# Side-chain swaps in an antibody Fv against nucleoside 2-deoxyribosyltransferase

Target sequence: MERSMILYLSGPITGVDNYQEIFRTARGRLAAMGYKVINPAEMIGVLHEGASYEDFLDIDLALLAKADVLVQLPDWEGSRGANRELGFALGTDKIVVSLDSLLGGGDDHGPAGDL

Starting Fv sequences: VH: QVKLVESGGGVVQPGRSLRLSCEASGFTFSDSQTHWVRQAPGKGLEWVAVISDERGATYYADSVKGRFTISRDNSKNTVFMQMDSLRAEDTAVYYCHRPGLLRRVGIRYWGQGTLVTVSS VL: DIQMTQSPSTLSASVGDRVTITCRASQFIGYYVAWYQQKPGKAPKLLIYKASNLVSGVPSRFSGSGSETHFTLTISSLQPDDVATYYCQENYEAPQTFGQGTKVEIK

The two are predicted to dock like this:
């Protein structure tokens, strides 16, 4: 995986009390490996309180459109938003990988070297 | 130079199974999606399935969901599609194809196809 | 799933004619359309990606245009080598749905 690739974090937010920390931690670990990371959880406070699910999805898909890689966070399988993002990523020929595969299967996926 | 070769096609009876292979050569395999597309004789192209990596995403067309399973072996640069409970409507030439590895450039690689015939 | 409606199904034209093939999506897909050429017994060949980008090595007489739901493939001056079936495909989401195809023939 090239260090110049732009990664997008996809995972559950609704009903997850500490989602901001989960996304922030994932971003920090990937950034330390030299990746450029879009964290959509940082955008949640940008829309007004009356914003709909579809408003957030539209923004998230626009952010994902700028990425090369969709990174699946743990427990994404039950997330409506993460599954919609997956459909878009697969349709637009993005690389789709799990966070765990990217971080720590003992693999060197980035230019940062072995773990 | 990237090359894709499909194999594993043949003639089988309804209800039987086949396993198709798509072997890639000429670049690092592990970071690319592989798609299967089929074409029934005299008909148009129909998208079938995709795999992104060994532990990553798969997605299937409704017409094959639950019957077909796509998998990959990166050590062999090969994607497999296990086709169970085959039906006459699955008769087609099956192509594998892959997008280019470089930042969504408009390069798509296609194999030459392998024929699957499901008939009594 | 997205439906791609392609027209015409068959098109017959003379060498040198301008040929236009259209494709309409059942929902918004931005510019995420590819155009393929397929000759009998051969795999499809990508001509155009992201609605208007010509693949390297494809003759400049091919062009694509459109956005959102309406897309066209144009051959500015039809040549004998262009006899083939042409498909649009949405690249907006999985499943990546194809149009039904347009067979182009020489009169």
């Amino acid at each position: 995986m090239e260090r110049s690739m732009i990664l997008y974090l996809s995972g559950p937010i609704t009903g997850v009390d500490n989602y901001q920390e989960i996304f922030r931690t994932a971003r920090g670990r990937l950034a330390a490996m030299g990746y450029k990371v879009i964290n959509p959880a940082e955008m949640i406070g940008v829309l007004h309180e009356g914003a709909s699910y579809e408003d957030f999805l539209d923004i998230d898909l626009a952010l994902l459109a700028k990425a090369d890689v969709l990174v699946q966070l743990p427990d994404w399988e039950g997330s409506r938003g993460a599954n919609r993002e997956l459909g878009f990523a697969l349709g637009t020929d993005k690389i789709v990988v799990s966070l765990d595969s990217l971080l720590g299967g003992g693999d060197d996926h980035g230019p940062a070297g072995d773990l | 130079q990237v090359k894709l070769v499909e194999s594993g096609g043949g003639v089988v009876q309804p209800g039987r199974s086949l396993r198709l292979s798509c072997e890639a050569s000429g670049f690092t395999f592990s970071d690319s999606q592989t798609h299967w597309v089929r074409q029934a004789p005299g008909k148009g192209l129909e998208w079938v399935a995709v795999i992104s990596d060994e532990r990553g995403a798969t997605y299937y067309a409704d017409s094959v969901k639950g019957r077909f399973t796509i998998s990959r072996d990166n050590s062999k640069n090969t994607v497999f599609m296990q086709m169970d409970s085959l039906r006459a409507e699955d008769t087609a030439v099956y192509y594998c194809h892959r997008p280019g590895l470089l930042r969504r450039v408009g390069i798509r690689y296609w194999g030459q196809g392998t024929l699957v015939t499901v008939s009594s | 799933d997205i439906q791609m409606t392609q027209s015409p199904s068959t098109l017959s034209a003379s060498v040198g004619d301008r040929v236009t093939i259209t494709c309409r999506a059942s929902q918004f897909i931005g510019y995420y359309v590819a155009w393929y050429q397929q000759k009998p017994g051969k795999a499809p060949k990508l001509l155009i990606y992201k609605a208007s980008n010509l693949v390297s090595g494809v003759p400049s007489r091919f062009s694509g245009s459109g956005s959102e739901t309406h897309f066209t493939l144009t051959i500015s001056s039809l040549q004998p080598d262009d006899v083939a079936t042409y498909y649009c495909q949405e690249n907006y989401e999985a499943p990546q749905t194809f149009g039904q195809g347009t067979k182009v023939e020489i009169k």

The modelled site on nucleoside 2-deoxyribosyltransferase runs from a helix (L86 to T92) through a short loop (D93 and K94) into a strand (I95 to S98). In the starting design, heavy-chain CDR-H2 lies along the strand and reaches the helix, CDR-H3 meets the loop, and the light chain mainly covers the helix. Numbering is sequential along each chain.

All structures and binding effects here are computed estimates that await experimental testing. Each round modifies the best design so far, called the baseline, and is compared with it.

## The target helix and its surroundings

In round 1, heavy-chain A57D gives a poorer predicted binder. The original alanine, in CDR-H2, rests against target L86. The variant cannot be placed reliably on the target, but a plausible cost is putting a carboxylate, which favors water, against a hydrocarbon surface. The starting design remains the baseline.

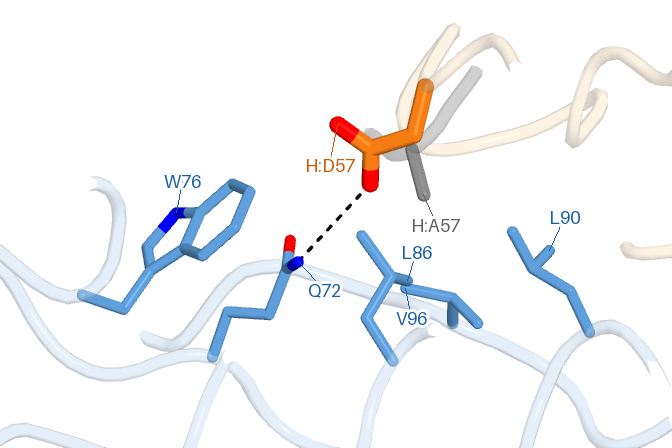
Heavy-chain A57D is shown with the old side chain in gray, the new one in orange, and target residues including W76, L86 and L90 in blue. Only one of the repeated predictions is pictured each time, with dashes for its possible hydrogen bonds; a bond that most other predictions lack is treated as absent in the text.

Round 2 pairs heavy-chain L102K with light-chain E93R, and computed binding is essentially unchanged. Neither leucine nor lysine at this CDR-H3 position keeps a consistent hold on the target. In CDR-L3, the glutamate's salt bridge to target R84 is lost, and the Fv sits differently, with the new arginine hydrogen bonding to target Q72 and lying against V96, V97 and S98. The new contacts may offset the lost one, but neither swap is kept.

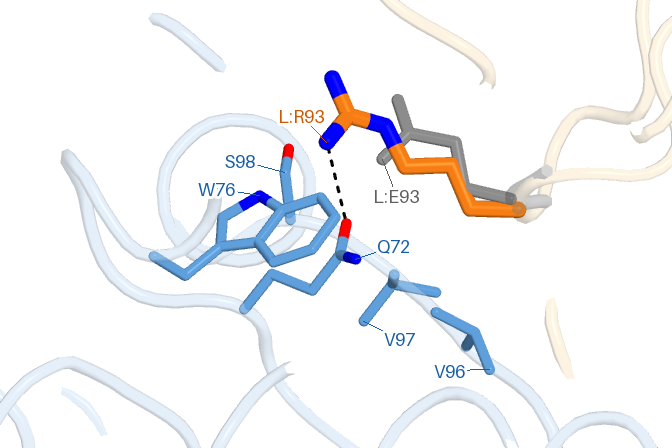
Light-chain E93R is shown with target Q72, V96, V97 and S98, with the earlier binder superimposed on the variant's pose.

With heavy-chain Q33E and R104H in round 3, the modelled interaction gets weaker. Heavy-chain Q33, in CDR-H1, contacts target L90 and hydrogen bonds to the backbone of target K94, whereas heavy-chain R104 only grazes target A67. Glutamate lacks the amide's hydrogen-bond donor and would bring negative charge near target D93. That may explain the loss, although the variant's placement is uncertain and the two swaps are not separated. Both are dropped.

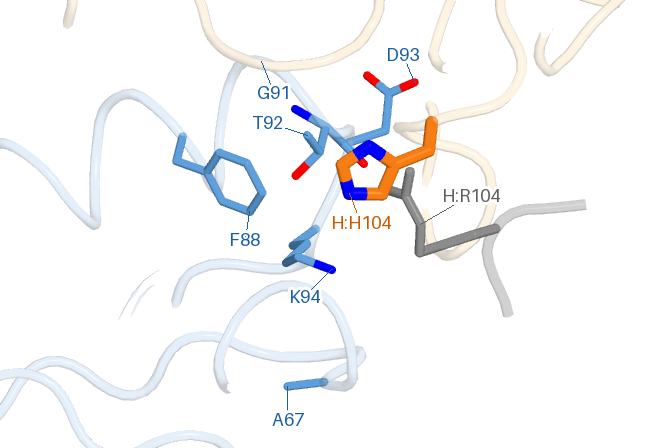
Heavy-chain R104H is overlaid on the baseline pose, with target A67, T92, D93 and K94.

Round 4 makes the light-chain swap Y92V, and computed binding goes down. This CDR-L3 tyrosine lies against target F88 on the helix. No dependable structure emerges for the variant, but a short, branched valine probably cannot cover the phenyl ring as another aromatic group can. The tyrosine stays.

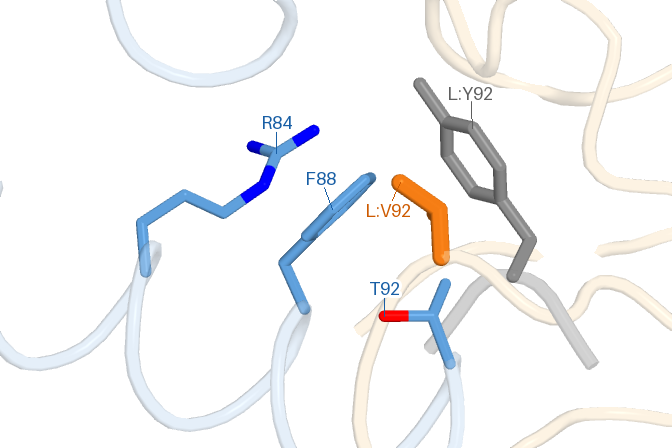
Light-chain Y92V appears beside target R84, F88 and T92.

Heavy-chain V50Y, in round 5, is expected to hurt. The valine makes a hydrophobic contact with target L90 from the base of CDR-H2. Since heavy-chain Q33 and Y59 also gather around that leucine, a bulky ring may crowd the site, though the variant is modelled too uncertainly to show this. The baseline is unchanged.

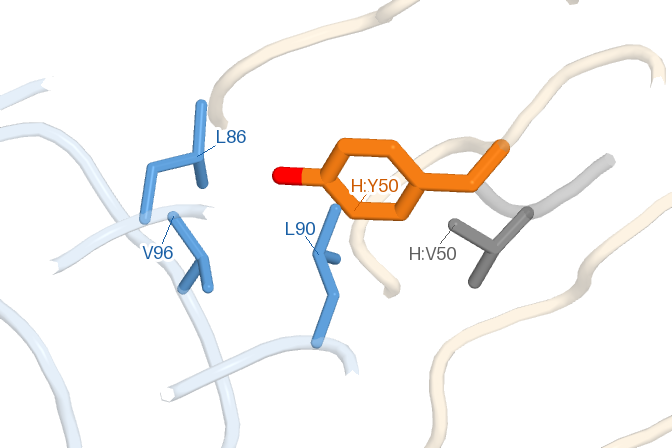
Heavy-chain V50Y is drawn with target L86, L90 and V96.

## The target strand and the F88 patch

Round 6 introduces heavy-chain D53N, which makes a better predicted binder. The CDR-H2 aspartate rests against target V97, while the asparagine contacts target I95 and hydrogen bonds to the backbone of V96. The two side chains are similar in size, but the neutral amide can donate as well as accept hydrogen bonds, which likely suits an exposed strand backbone. This design becomes the baseline.

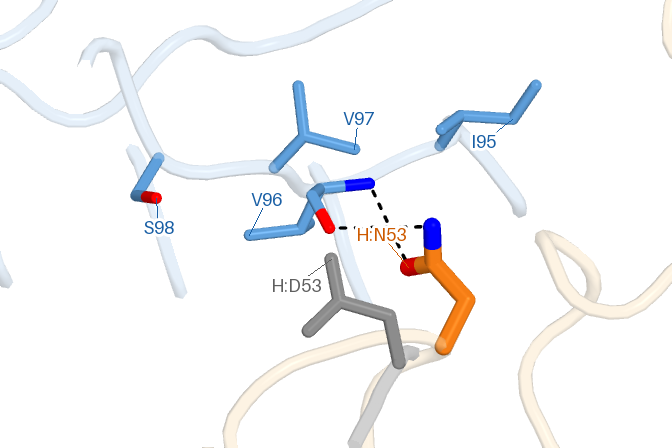
Heavy-chain D53N is shown alongside target I95, V96, V97 and S98.

In round 7, heavy-chain S30T and light-chain Y92L together make the modelled interaction much weaker. The CDR-H1 serine only brushes target L115, while the tyrosine covers target F88. The variant has no trustworthy placement. Losing the aromatic ring is a likely contributor, given round 4, but the threonine's share is unknown. Neither swap carries forward.

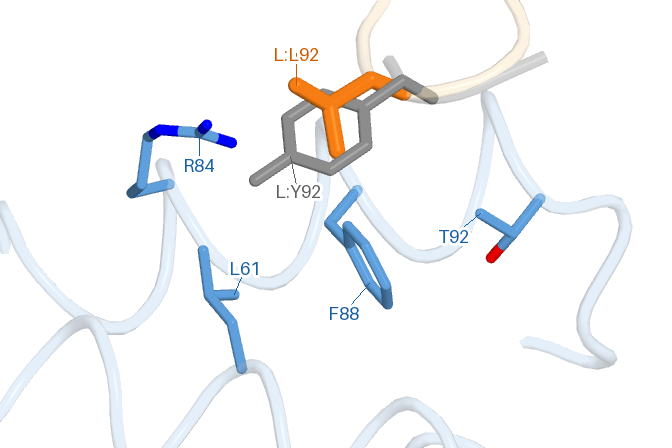
Light-chain Y92L is overlaid on the baseline pose, with target L61, R84, F88 and T92.

Round 8 combines heavy-chain E54Y with light-chain A94R, and computed binding goes down sharply. In the baseline, the CDR-H2 glutamate touches target V97 and hydrogen bonds to target S101 and the S98 backbone. The CDR-L3 alanine shares a backbone-to-backbone hydrogen bond with target G87. Tyrosine may disrupt the polar network, and arginine may not fit where the backbones approach so closely. The variant's position is unresolved, neither swap can be singled out, and both are discarded.

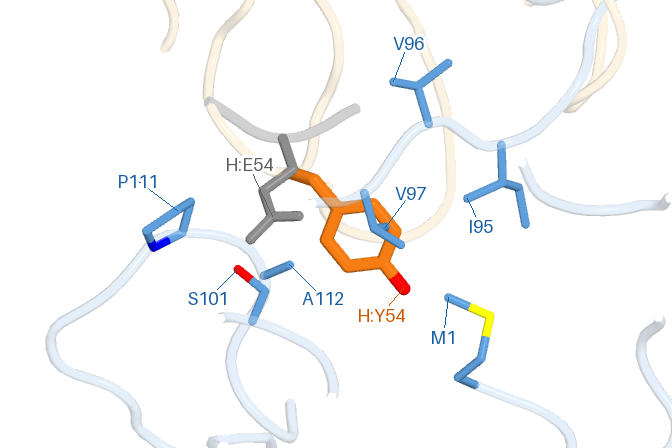
Heavy-chain E54Y is overlaid on the baseline pose, with target residues including I95, V96, V97 and S101.

Light-chain Y92I yields a poorer predicted binder in round 9. Isoleucine still contacts target F88, as tyrosine does, so simply keeping that contact is not enough. Taken with the valine and leucine variants, this suggests that a broad aromatic face suits F88 better than an aliphatic group. The baseline keeps its tyrosine.

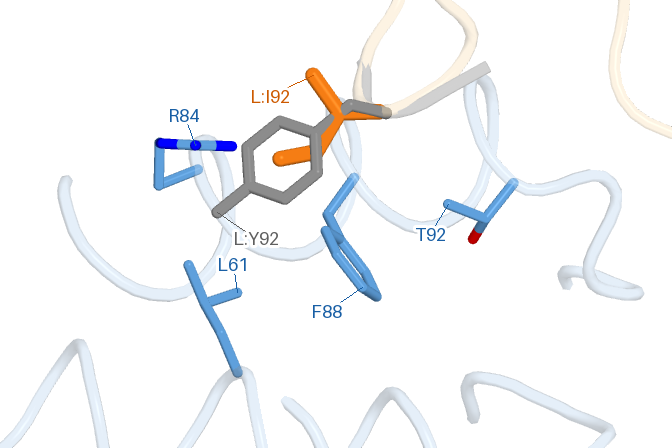
Light-chain Y92I is drawn with target L61, R84, F88 and T92.

## The heavy-chain loops and the edges of the site

Round 10 brings heavy-chain E54D and L101P, and the modelled interaction gets stronger. The shorter aspartate gives up the glutamate's contacts with target V97, S98 and S101 and finds no lasting replacement. In CDR-H3, neither the leucine nor the proline steadily engages the target. The contacts therefore do not explain the gain. Proline may restrict the loop to a useful shape, but neither swap can be credited alone. Both join the baseline.

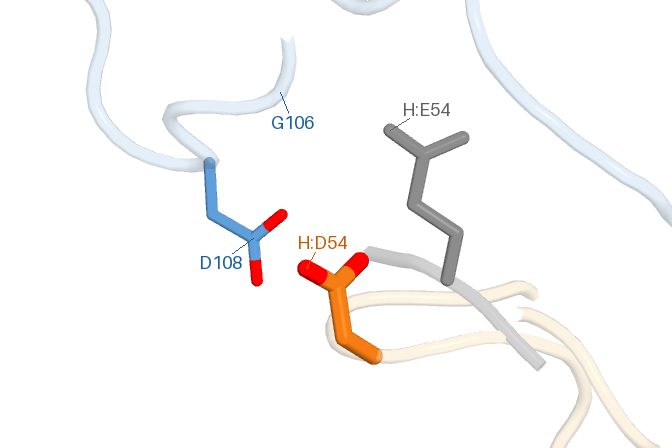
Heavy-chain E54D is shown with target G106 and D108, with the earlier binder superimposed on the variant's pose.

In round 11, heavy-chain D54N is expected to hurt substantially. The aspartate has no stable target partner in this baseline, and the variant settles into no clear binding position, so direct contacts offer no explanation. Because the swap preserves size while removing charge, the carboxylate may matter for loop shape or longer-range electrostatics. The same substitution is predicted to help one residue earlier, which shows how local these preferences are. Aspartate is retained.

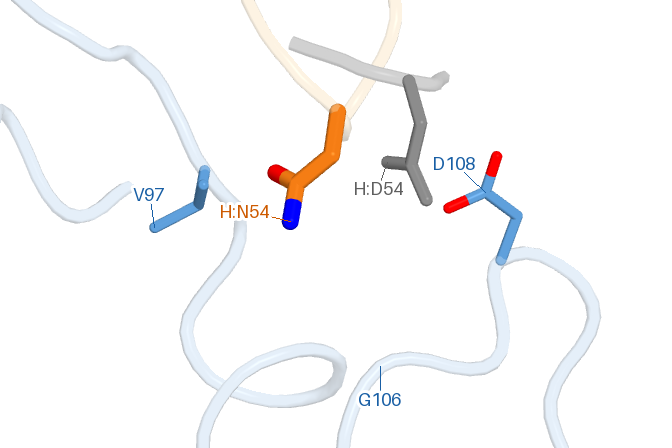
Heavy-chain D54N is overlaid on the baseline pose, with target V97, G106 and D108.

With heavy-chain R55G in round 12, computed binding goes up by a large margin. The arginine only skims target S101 and H109, and the glycine makes no persistent contact. The gains appear elsewhere in CDR-H2: heavy-chain N53 adds a backbone-to-backbone hydrogen bond with target V96, heavy-chain D54 meets target S101, and heavy-chain A57 reaches target W76. Removing a long side chain and allowing more backbone angles probably lets the loop settle against the strand. The swap enters the baseline.

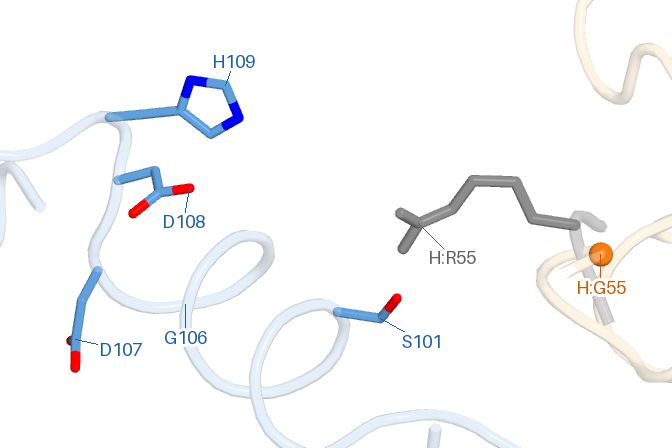
Heavy-chain R55G appears with target S101, G106, D107, D108 and H109.

Round 13 tests heavy-chain L102I with light-chain N91A, and predicted binding stays about level. In the current baseline, heavy-chain L102 lies against target M5, D68 and I95. Isoleucine keeps these contacts and adds target K94. At light-chain position 91, asparagine and alanine alike make only glancing contact with target G91 and T92. A conservative hydrophobic exchange and the trimming of a marginal side chain appear to be tolerated together, but neither is adopted.

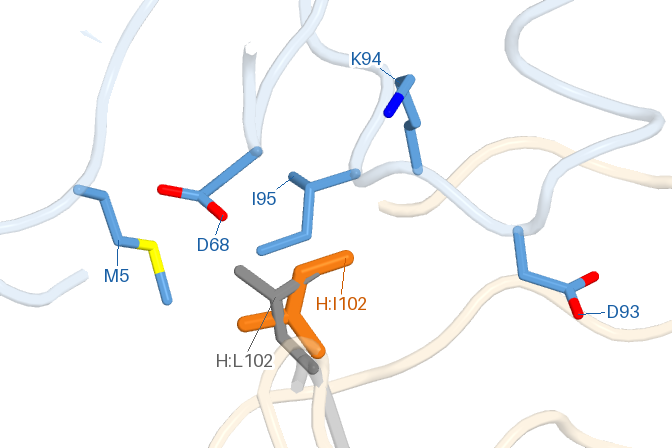
Heavy-chain L102I is shown among target M5, D68, D93, K94 and I95.

Heavy-chain A57L produces a far poorer predicted binder in round 14. Alanine fits against target W76 and L86, whereas leucine contacts target L86 and L90, loses W76, and comes with a changed Fv pose. Since aspartate also lowers computed binding here, the position seems to have little room for a larger side chain, whether charged or hydrophobic. Alanine stays.

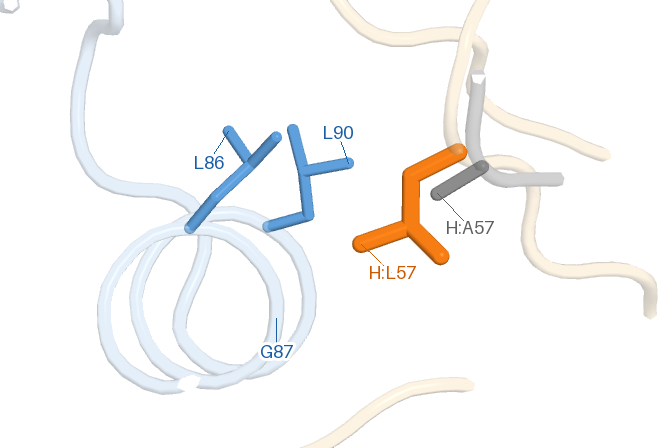
Heavy-chain A57L is shown with target L86, G87 and L90, with the earlier binder superimposed on the variant's pose.

Round 15 couples heavy-chain D54N with light-chain G30R, and the modelled interaction gets much weaker. The aspartate now rests against target V97 and S101 and hydrogen bonds to target S101 and to both the side chain and backbone of S98. The CDR-L1 glycine has no regular target contact, and the variant cannot be positioned with confidence. A neutral amide probably accepts these hydrogen bonds less well than a carboxylate. The result agrees with round 11, although the arginine may also contribute. Both swaps are set aside.

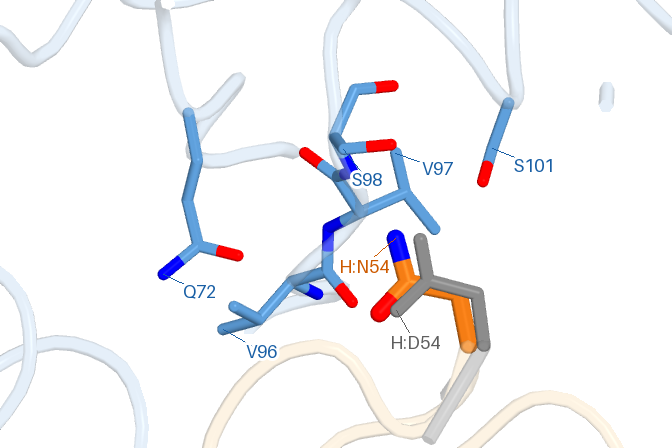
Heavy-chain D54N is overlaid on the baseline pose, with target Q72, V96, V97, S98 and S101.

## The assembled interface

The best design is the baseline from round 12, carrying heavy-chain D53N, E54D, R55G and L101P with an unchanged light chain. It is a far better predicted binder than the starting Fv, and its interface is modelled with moderate confidence.

Final Fv sequences: VH: QVKLVESGGGVVQPGRSLRLSCEASGFTFSDSQTHWVRQAPGKGLEWVAVISNDGGATYYADSVKGRFTISRDNSKNTVFMQMDSLRAEDTAVYYCHRPGPLRRVGIRYWGQGTLVTVSS VL: DIQMTQSPSTLSASVGDRVTITCRASQFIGYYVAWYQQKPGKAPKLLIYKASNLVSGVPSRFSGSGSETHFTLTISSLQPDDVATYYCQENYEAPQTFGQGTKVEIK

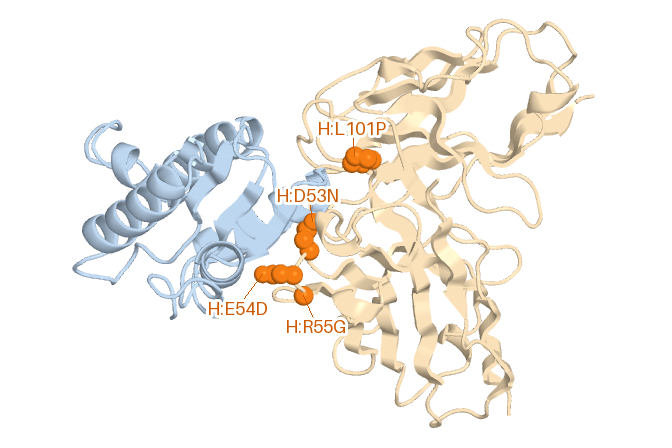
The final complex shows the target in pale blue and the Fv in pale orange, with side chains that differ from the start as orange spheres.

Along the target strand, the predictions favor a compact CDR-H2: an amide at heavy-chain 53 for the target V96 backbone, a carboxylate at 54 for target S98 and S101, and glycine at 55. At the helix, they favor alanine at heavy-chain 57 beside target W76 and L86, valine at heavy-chain 50 against target L90, and an aromatic ring at light-chain 92 against target F88.

Heavy-chain Q33 and light-chain A94 and Q96 supply hydrogen bonds to the target backbone. In CDR-H3, heavy-chain R103 and R108 form salt bridges with target D68 and D93, respectively, and a hydrophobic residue at heavy-chain 102 covers target M5 and I95. None of these is tested alone, nor is heavy-chain P101.

The predictions argue against enlarging heavy-chain 50 or 57, removing the negative charge at heavy-chain 54, or replacing light-chain Y92 with an aliphatic residue. Overall, they favor close backbone pairing and well-fitted side chains over added bulk.